# Mutating a helical minibinder against a Sphingobacterium DUF4476 protein

The starting design was a 63-residue minibinder with three helices. It had no reliably predicted position on its target, a DUF4476 domain-containing protein from Sphingobacterium, represented here by what may be a single domain.

Target sequence: MKTIKYILILATFFILSFQANAQEFNKSIDIVGFTQDQTFDHLKQFALENDYFIEKLDREEGFIQLGYLSRTNNLFKKDYKLSINVLLDSINDNDCRITLQIYMQEATTRDFITTYEDIGMIKSQKGYSDLLLLIKTYMDRQR

Starting binder: MSRRDRIDANGEELYEEIGKPLGVTEDELEETIALLDMLASVPGNVSDEEIKAELEEFFADAA

In silico complex, binder last:
């Protein structure tokens, strides 16, 4: 009992220390069985199916920039824009790595002119993980 | 109070009701609401109760 208690305390302290250093969270996922070019083509279709608009495509560099504009009936009651930079890297001849960067802007409308102010890069590890999972689930359905 | 009025009242109310008990900042809460919208976790006819439940689940998983 007491030995287990000390082990749990030490494990908790070690985990908390590791968590404090894990601001470099996982922004990447590996897609097995799809080349970089195949993944690129599927991500374009993914954007169409999820109301993301394509801001930039660069097949040679394996780069896609997607945008998402807030819905008018959102909980926050503010207009915002998310920009998603997608970088594709070949792991090997048959597999691709997807890396994300998500940026947020908030809209301000004055005198019928809307401007977007930069808020910065999304800091939520779960937000990145959930989008990566959404993409992976989509890719798995393409098999 | 309507859902729209409650939300428009301020992000401070959402922070006090949901964010503060969960130990998140107002900026983190705003970021998370935007992420949930983008991920289609909050479709257009979602009740305030469902939205609050998703926020609580989101931050519980992030902890």

All structures and binding effects described here came from computation, not from laboratory measurement. Each step mutated the best design so far, the incumbent, and was compared with it.

## 1. I18E

With I18E, in binder helix 1, predicted binding was reduced. A hydrophobic side chain became a charged one, but neither version docked convincingly, so no contact could explain the difference. The starting design remained the incumbent.

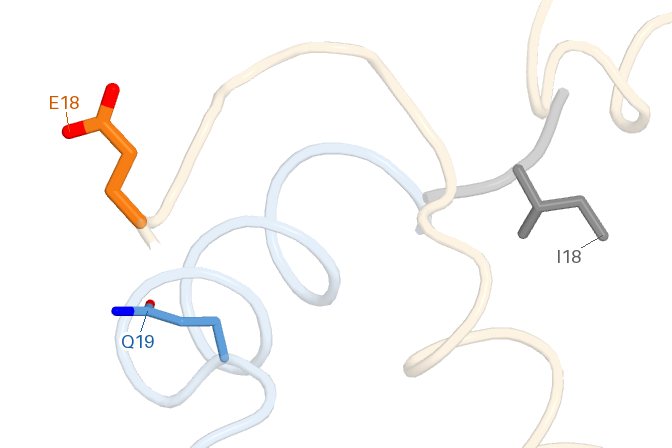
I18E near target Gln19, with the old binder overlaid on the new pose; old side chains are gray, new ones orange and target residues blue. Here and below, any dashes link polar atoms that lie close in one sampled model; the text goes by what most predictions agree on, which may be fewer bonds.

## 2. I7R/D8A

I7R/D8A left predicted binding essentially unchanged. The pair made helix 1 more positive by adding an arginine and removing an aspartate. The binder's placement stayed uncertain, and neither mutation was kept.

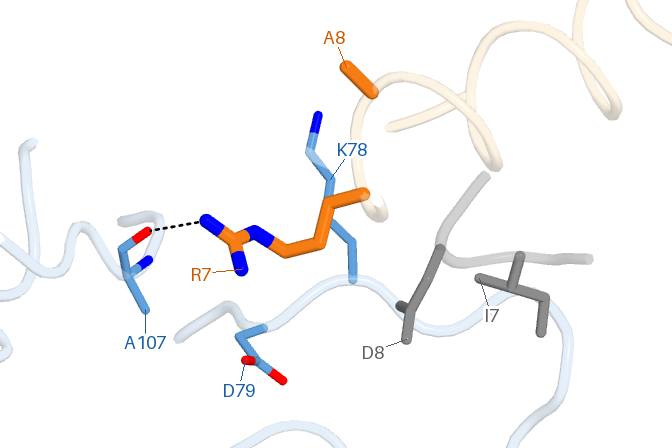
I7R/D8A with target Lys78, Asp79 and Ala107, the old binder overlaid on the new pose.

## 3. R4E/M38P

R4E/M38P was disfavored by the calculation. It reversed a charge in helix 1 and put proline, which lacks the backbone NH needed for helical hydrogen bonding, into helix 2. Without a dependable pose, neither mutation could be singled out. Both were dropped.

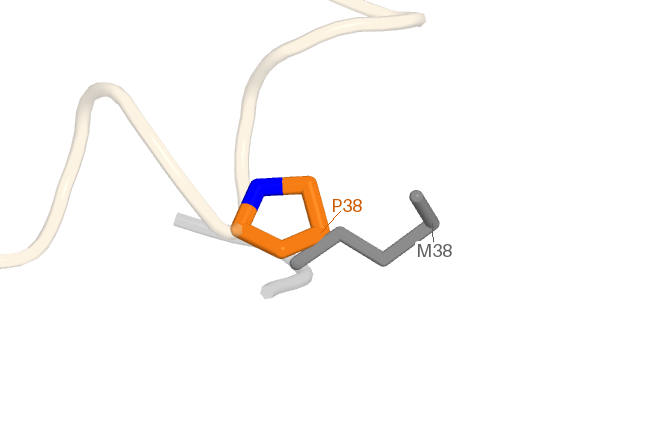
M38P, with the old binder overlaid on the new pose and no target residue close enough to draw.

## 4. V42T/E56I

V42T/E56I improved predicted binding and became the incumbent. The binder now took up a definite pose, although neither Thr42 in helix 2 nor Ile56 in helix 3 touched the target consistently. The effect may have been indirect, perhaps through the packing of the binder's own helices, and could not be assigned to either mutation alone.

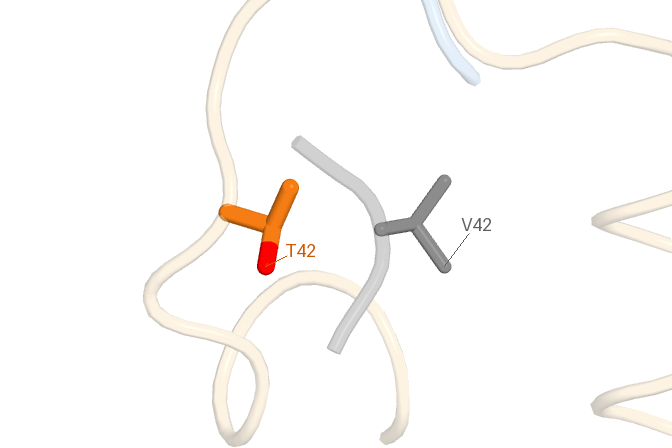
V42T, with the old binder overlaid on the new pose and no target residue within drawing range.

## 5. E30W

E30W, in helix 2, was expected to be a stronger binder and was carried forward. Glu30 had packed against target Phe76 and Tyr80, formed a salt bridge with Lys78 and hydrogen-bonded to Tyr80. Trp30 instead lay against target Phe76, Lys77 and Lys78, where its broad ring plausibly suited an aromatic neighbor and the lysines' hydrocarbon stems.

The pose also shifted. Binder Arg3 gained a hydrogen bond to the target Lys77 backbone and a salt bridge with Asp79, and binder Ile7 met target Lys78. Other contacts lapsed, including binder Asp37 against target Ser70, so the benefit may have depended on the whole arrangement.

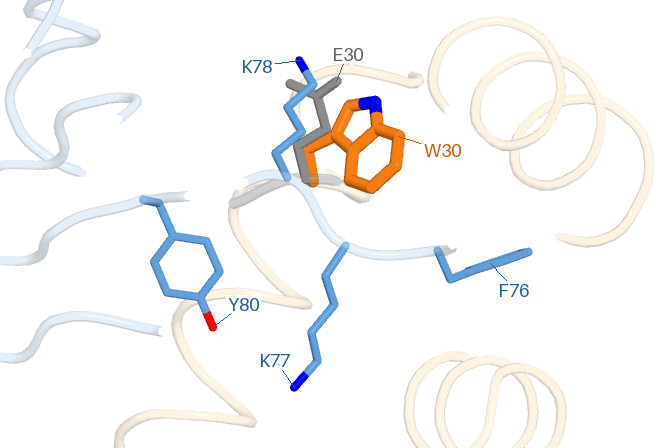
E30W beside target Phe76, Lys77, Lys78 and Tyr80.

## 6. A34G/S47Q/K52E

Computed binding went down sharply with A34G/S47Q/K52E, which no longer docked reliably and was discarded. Ala34 in helix 2 had nestled against target Tyr80, Leu82 and Met104. Ser47 in a binder loop had only grazed target Asn74, and Lys52 in helix 3 had only grazed target Phe76. Glycine removes a packing methyl group and loosens helices, making A34G a plausible cause, but it was not tested alone.

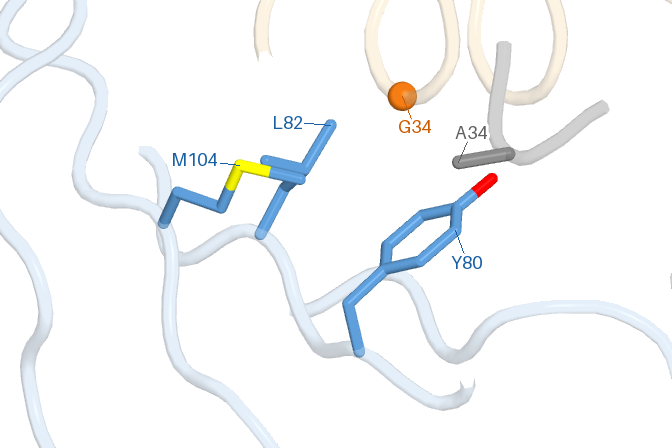
A34G facing target Tyr80, Leu82 and Met104.

## 7. L14G/W30L/S47Q

L14G/W30L/S47Q was predicted to bind much more weakly and was set aside. Binder Leu14, in helix 1, and Trp30 had both rested on target Phe76, with Trp30 also covering Lys77 and Lys78. Shrinking both may have removed too much packing, as the pose became uncertain. S47Q, shared with step 6, could not be excluded as a contributor.

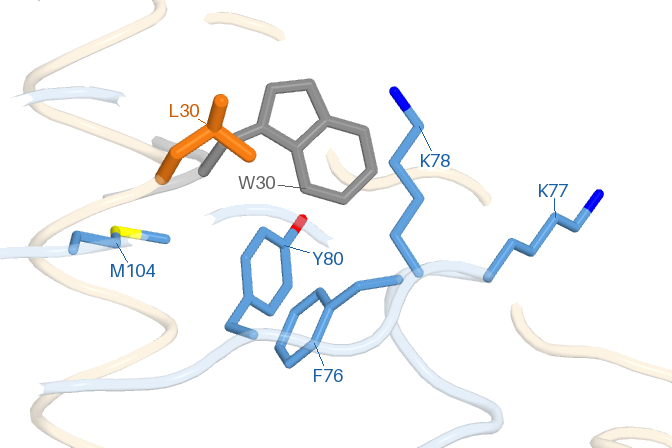
W30L with target Phe76, Lys77, Lys78, Tyr80 and Met104.

## 8. I18E

I18E, applied to the present incumbent, was strongly disfavored by the calculation and was not kept. Ile18 had made no consistent target contact, yet replacing it cost the binder its defined pose. Together with step 1, this suggested that the isoleucine supported the binder's own fold, where a charge would be poorly tolerated.

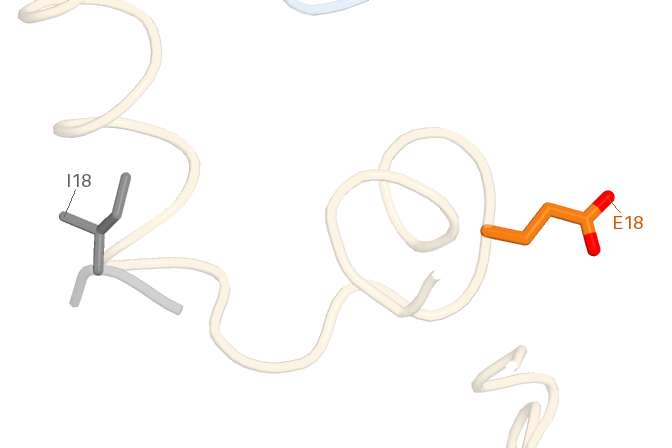
I18E overlaid on the earlier design's pose, with no target residue near enough to draw.

## 9. D37V/L39I

D37V/L39I, both in helix 2, greatly reduced predicted binding. Asp37 had packed against and hydrogen-bonded to target Tyr68 and Tyr80, whereas Val37 only brushed them. Ile39 kept the leucine's contacts with target Asp130 and Leu131 and added Leu134. The pose moved, and binder Arg3 and Ile7 lost their contacts with target residues 77–79. Valine's inability to make side-chain hydrogen bonds was the likelier problem, though this step did not separate the mutations. The incumbent stayed.

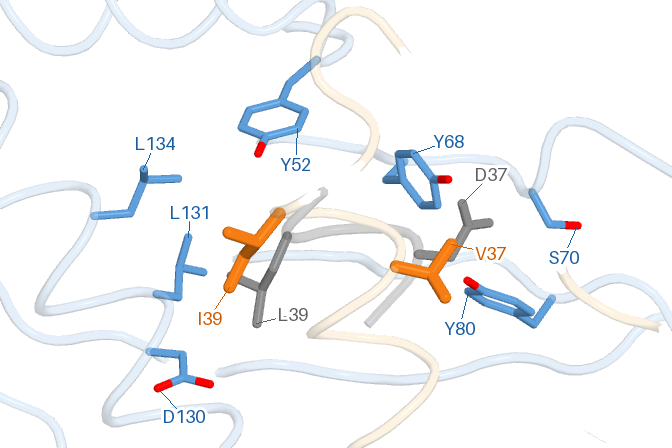
D37V/L39I among target Tyr52, Tyr68, Ser70, Tyr80, Asp130, Leu131 and Leu134.

## 10. E13Y

E13Y, in helix 1, was expected to be a weaker binder and was dropped. Neither side chain engaged the target steadily. Elsewhere, binder Arg3 lost its hydrogen bond to the target Lys77 backbone, and binder Ile51 left target Phe76. The contacts did not reveal how the mutation caused this.

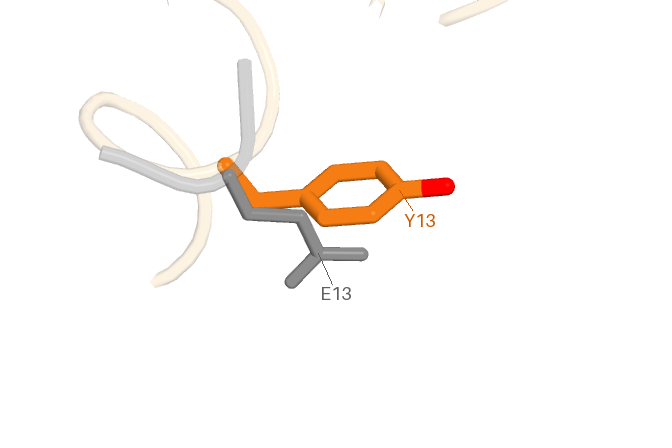
E13Y, with the old binder overlaid on the new pose and no target residue in drawing range.

## 11. D48E/I51V

With D48E/I51V, in helix 3, computed binding went down. Asp48 had packed against target Phe76, while the longer Glu48 merely skimmed Leu75. Ile51 had reached target Phe76 and Lys77, while the shorter Val51 made no lasting contact. The pose shifted, and binder Arg3 and Ile7 lost contacts with the same target loop. Even these conservative substitutions appeared to disturb the fit, and neither was retained.

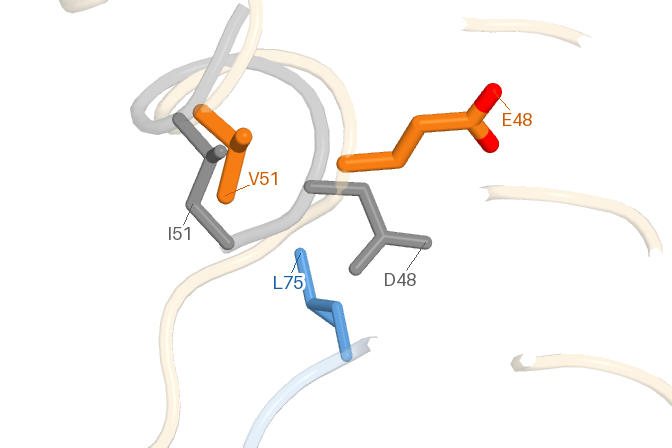
D48E/I51V near target Leu75, with the old binder overlaid on the new pose.

## 12. D48E

D48E alone was also predicted to bind more weakly and was discarded. Residue 48 again traded packing on target Phe76 for a glancing contact with Leu75. In the shifted pose, binder Glu31 reached target Met104, but binder Arg3 lost its bonds to target Lys77 and Asp79. One extra methylene was thus enough to lower the prediction, leaving the role of I51V in step 11 unresolved.

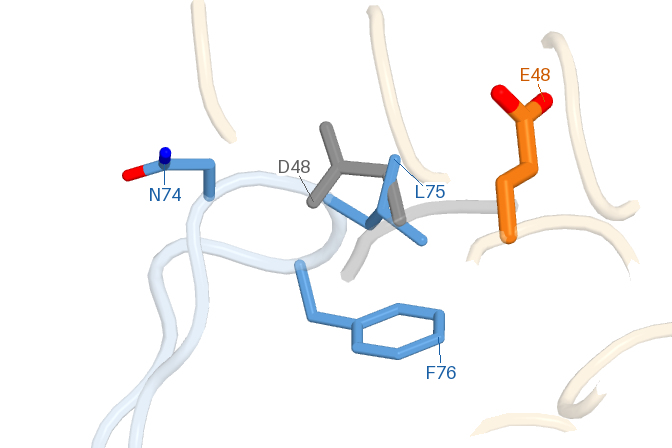
D48E beside target Asn74, Leu75 and Phe76.

## 13. P43R

P43R, in helix 2, was favored by the calculation and became the incumbent. Neither proline nor arginine made steady target contact, but the pose changed. Binder Asn10, Leu14 and Glu26 gained packing against target Lys77, Leu75 and Phe76, respectively. Meanwhile, binder Arg3 released target Lys77 and Asp79, and binder Leu35 left target Gly127. Removing proline may have relaxed the local backbone, though the contacts alone did not explain the gain.

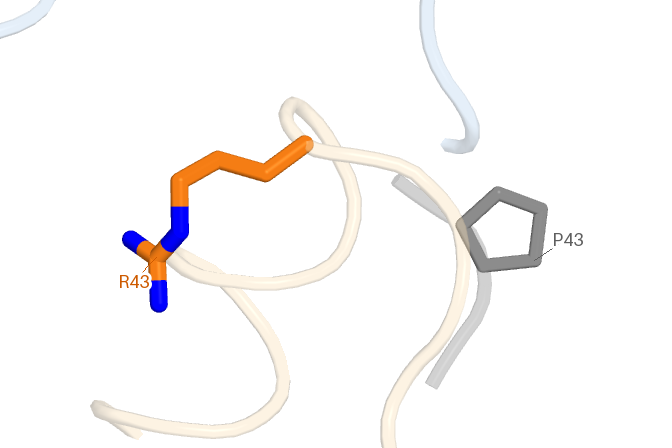
P43R, with the old binder overlaid on the new pose and no target residue close enough to show.

## 14. D5E/N10Y/W30E

D5E/N10Y/W30E greatly improved predicted binding and took over as the incumbent. In helix 1, Glu5 lightly touched target Thr72, Asn73 and Asn74, where Asp5 had made no steady contact. Tyr10 gave up Asn10's hydrogen bonds to the backbone of target Leu75 and Phe76 and its packing on Lys77. Trp30 had by now spread across target Phe76, Lys78, Met104, Glu106 and Ile119. The restored Glu30 packed against target Tyr80, close to the like-charged Glu106.

These local changes hardly looked beneficial, but helix 1 engaged the target differently. Binder Ile7 and Leu14 left the target loop, while binder Arg3 hydrogen-bonded to target Tyr68 and binder Arg4 to the side chain and backbone of target Ser70. This rearrangement probably mattered, although no single mutation could be credited. Set against step 5, it suggested that the preferred residue at position 30 depended on the pose and accompanying mutations.

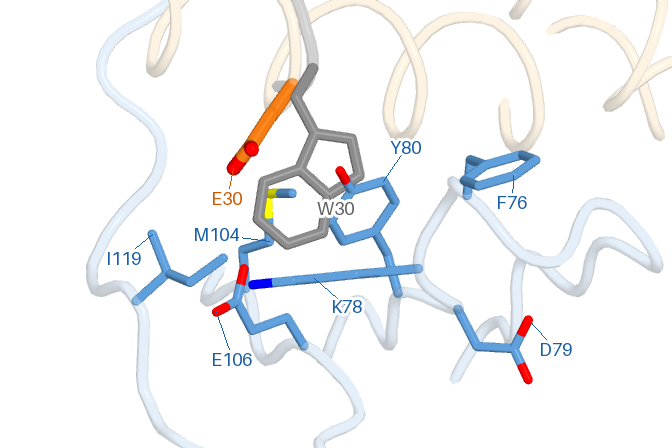
W30E with target Phe76, Lys78, Asp79, Tyr80, Met104, Glu106 and Ile119.

## 15. D37V

With D37V alone, computed binding went down steeply, and the incumbent stayed. Asp37 had packed against and hydrogen-bonded to target Tyr68 and Ser70. Val37 kept only the packing on Ser70. As the pose shifted, binder Arg3 and Arg4 lost their hydrogen bonds to those same residues, and new contacts from binder Glu30 and Ile33 did not compensate. In agreement with step 9, these target hydroxyl groups seemed to need a polar partner.

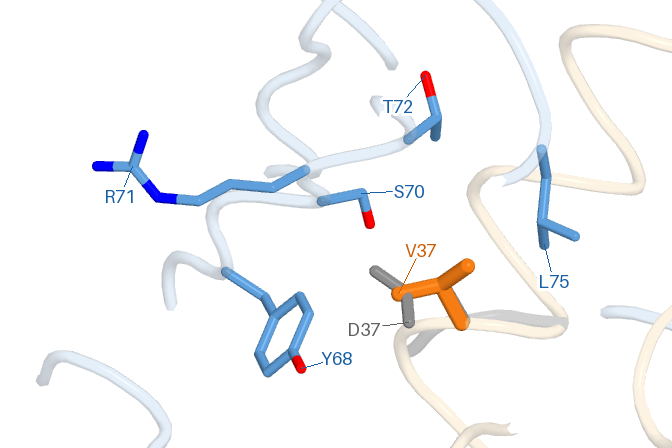
D37V with target Tyr68, Ser70, Arg71, Thr72 and Leu75.

## 16. M38L

M38L, in helix 2, was expected to be a far weaker binder and was not adopted. Like Met38, Leu38 packed against target Tyr52, Tyr68, Leu82 and Ile84, and its backbone hydrogen-bonded to Tyr52. Yet the pose moved: binder Arg3 and Arg4 lost their bonds to target Tyr68 and Ser70, while binder Ile7 and Leu14 returned to the target loop. Flexible, unbranched methionine may have fitted this hydrophobic patch in a way that branched leucine could not.

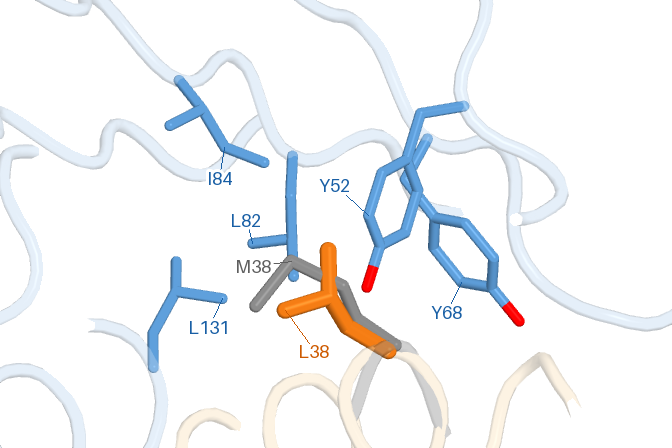
M38L against target Tyr52, Tyr68, Leu82, Ile84 and Leu131.

## The resulting design and the target's preferences

The best design came from step 14. It carried D5E/N10Y/V42T/P43R/E56I, with position 30 back at glutamate. Its interface was confidently modelled, and it was predicted to bind far more tightly than the start.

Final binder: MSRRERIDAYGEELYEEIGKPLGVTEDELEETIALLDMLASTRGNVSDEEIKAELIEFFADAA

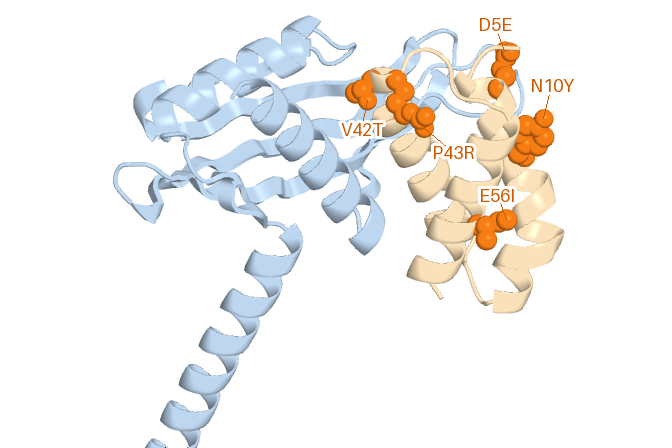
The final complex, with the target pale blue, the binder pale orange and side chains that differ from the start shown as orange spheres.

The predictions favored an interface centered on binder helix 2. The clearest preferences were for flexible, hydrophobic Met38 against target Tyr52, Tyr68, Leu82 and Ile84, and for hydrogen-bonding Asp37 at target Tyr68 and Ser70. Around them, small Ala34 fitted against target Tyr80, Leu82 and Met104, Leu35 met target Ile122 and Gly127, and Leu39 met target Asp130, Leu131 and Leu134.

Polar side chains secured the modelled edges. Binder Arg3 and Arg4 bonded to target Tyr68 and Ser70, binder Glu12 paired with target Lys77, and binder Glu31 bonded to the backbone of target Lys123 and Ser124. In helix 3, Glu54 and Glu57 formed salt bridges with target Lys126, against which Phe58 and Asp61 also packed. These edge residues were not individually tested.

The calculations argued against valine at binder position 37, leucine at 38 and glutamate at 18, and, in an earlier pose, against tyrosine at 13 and glutamate at 48. Glycine at 14 or 34 and proline at 38 were disfavored only in combination with other mutations. Overall, the predictions favored keeping the hydrophobic face of helix 2 and its neighboring hydrogen bonds intact, and judging each mutation by its effect on the whole pose.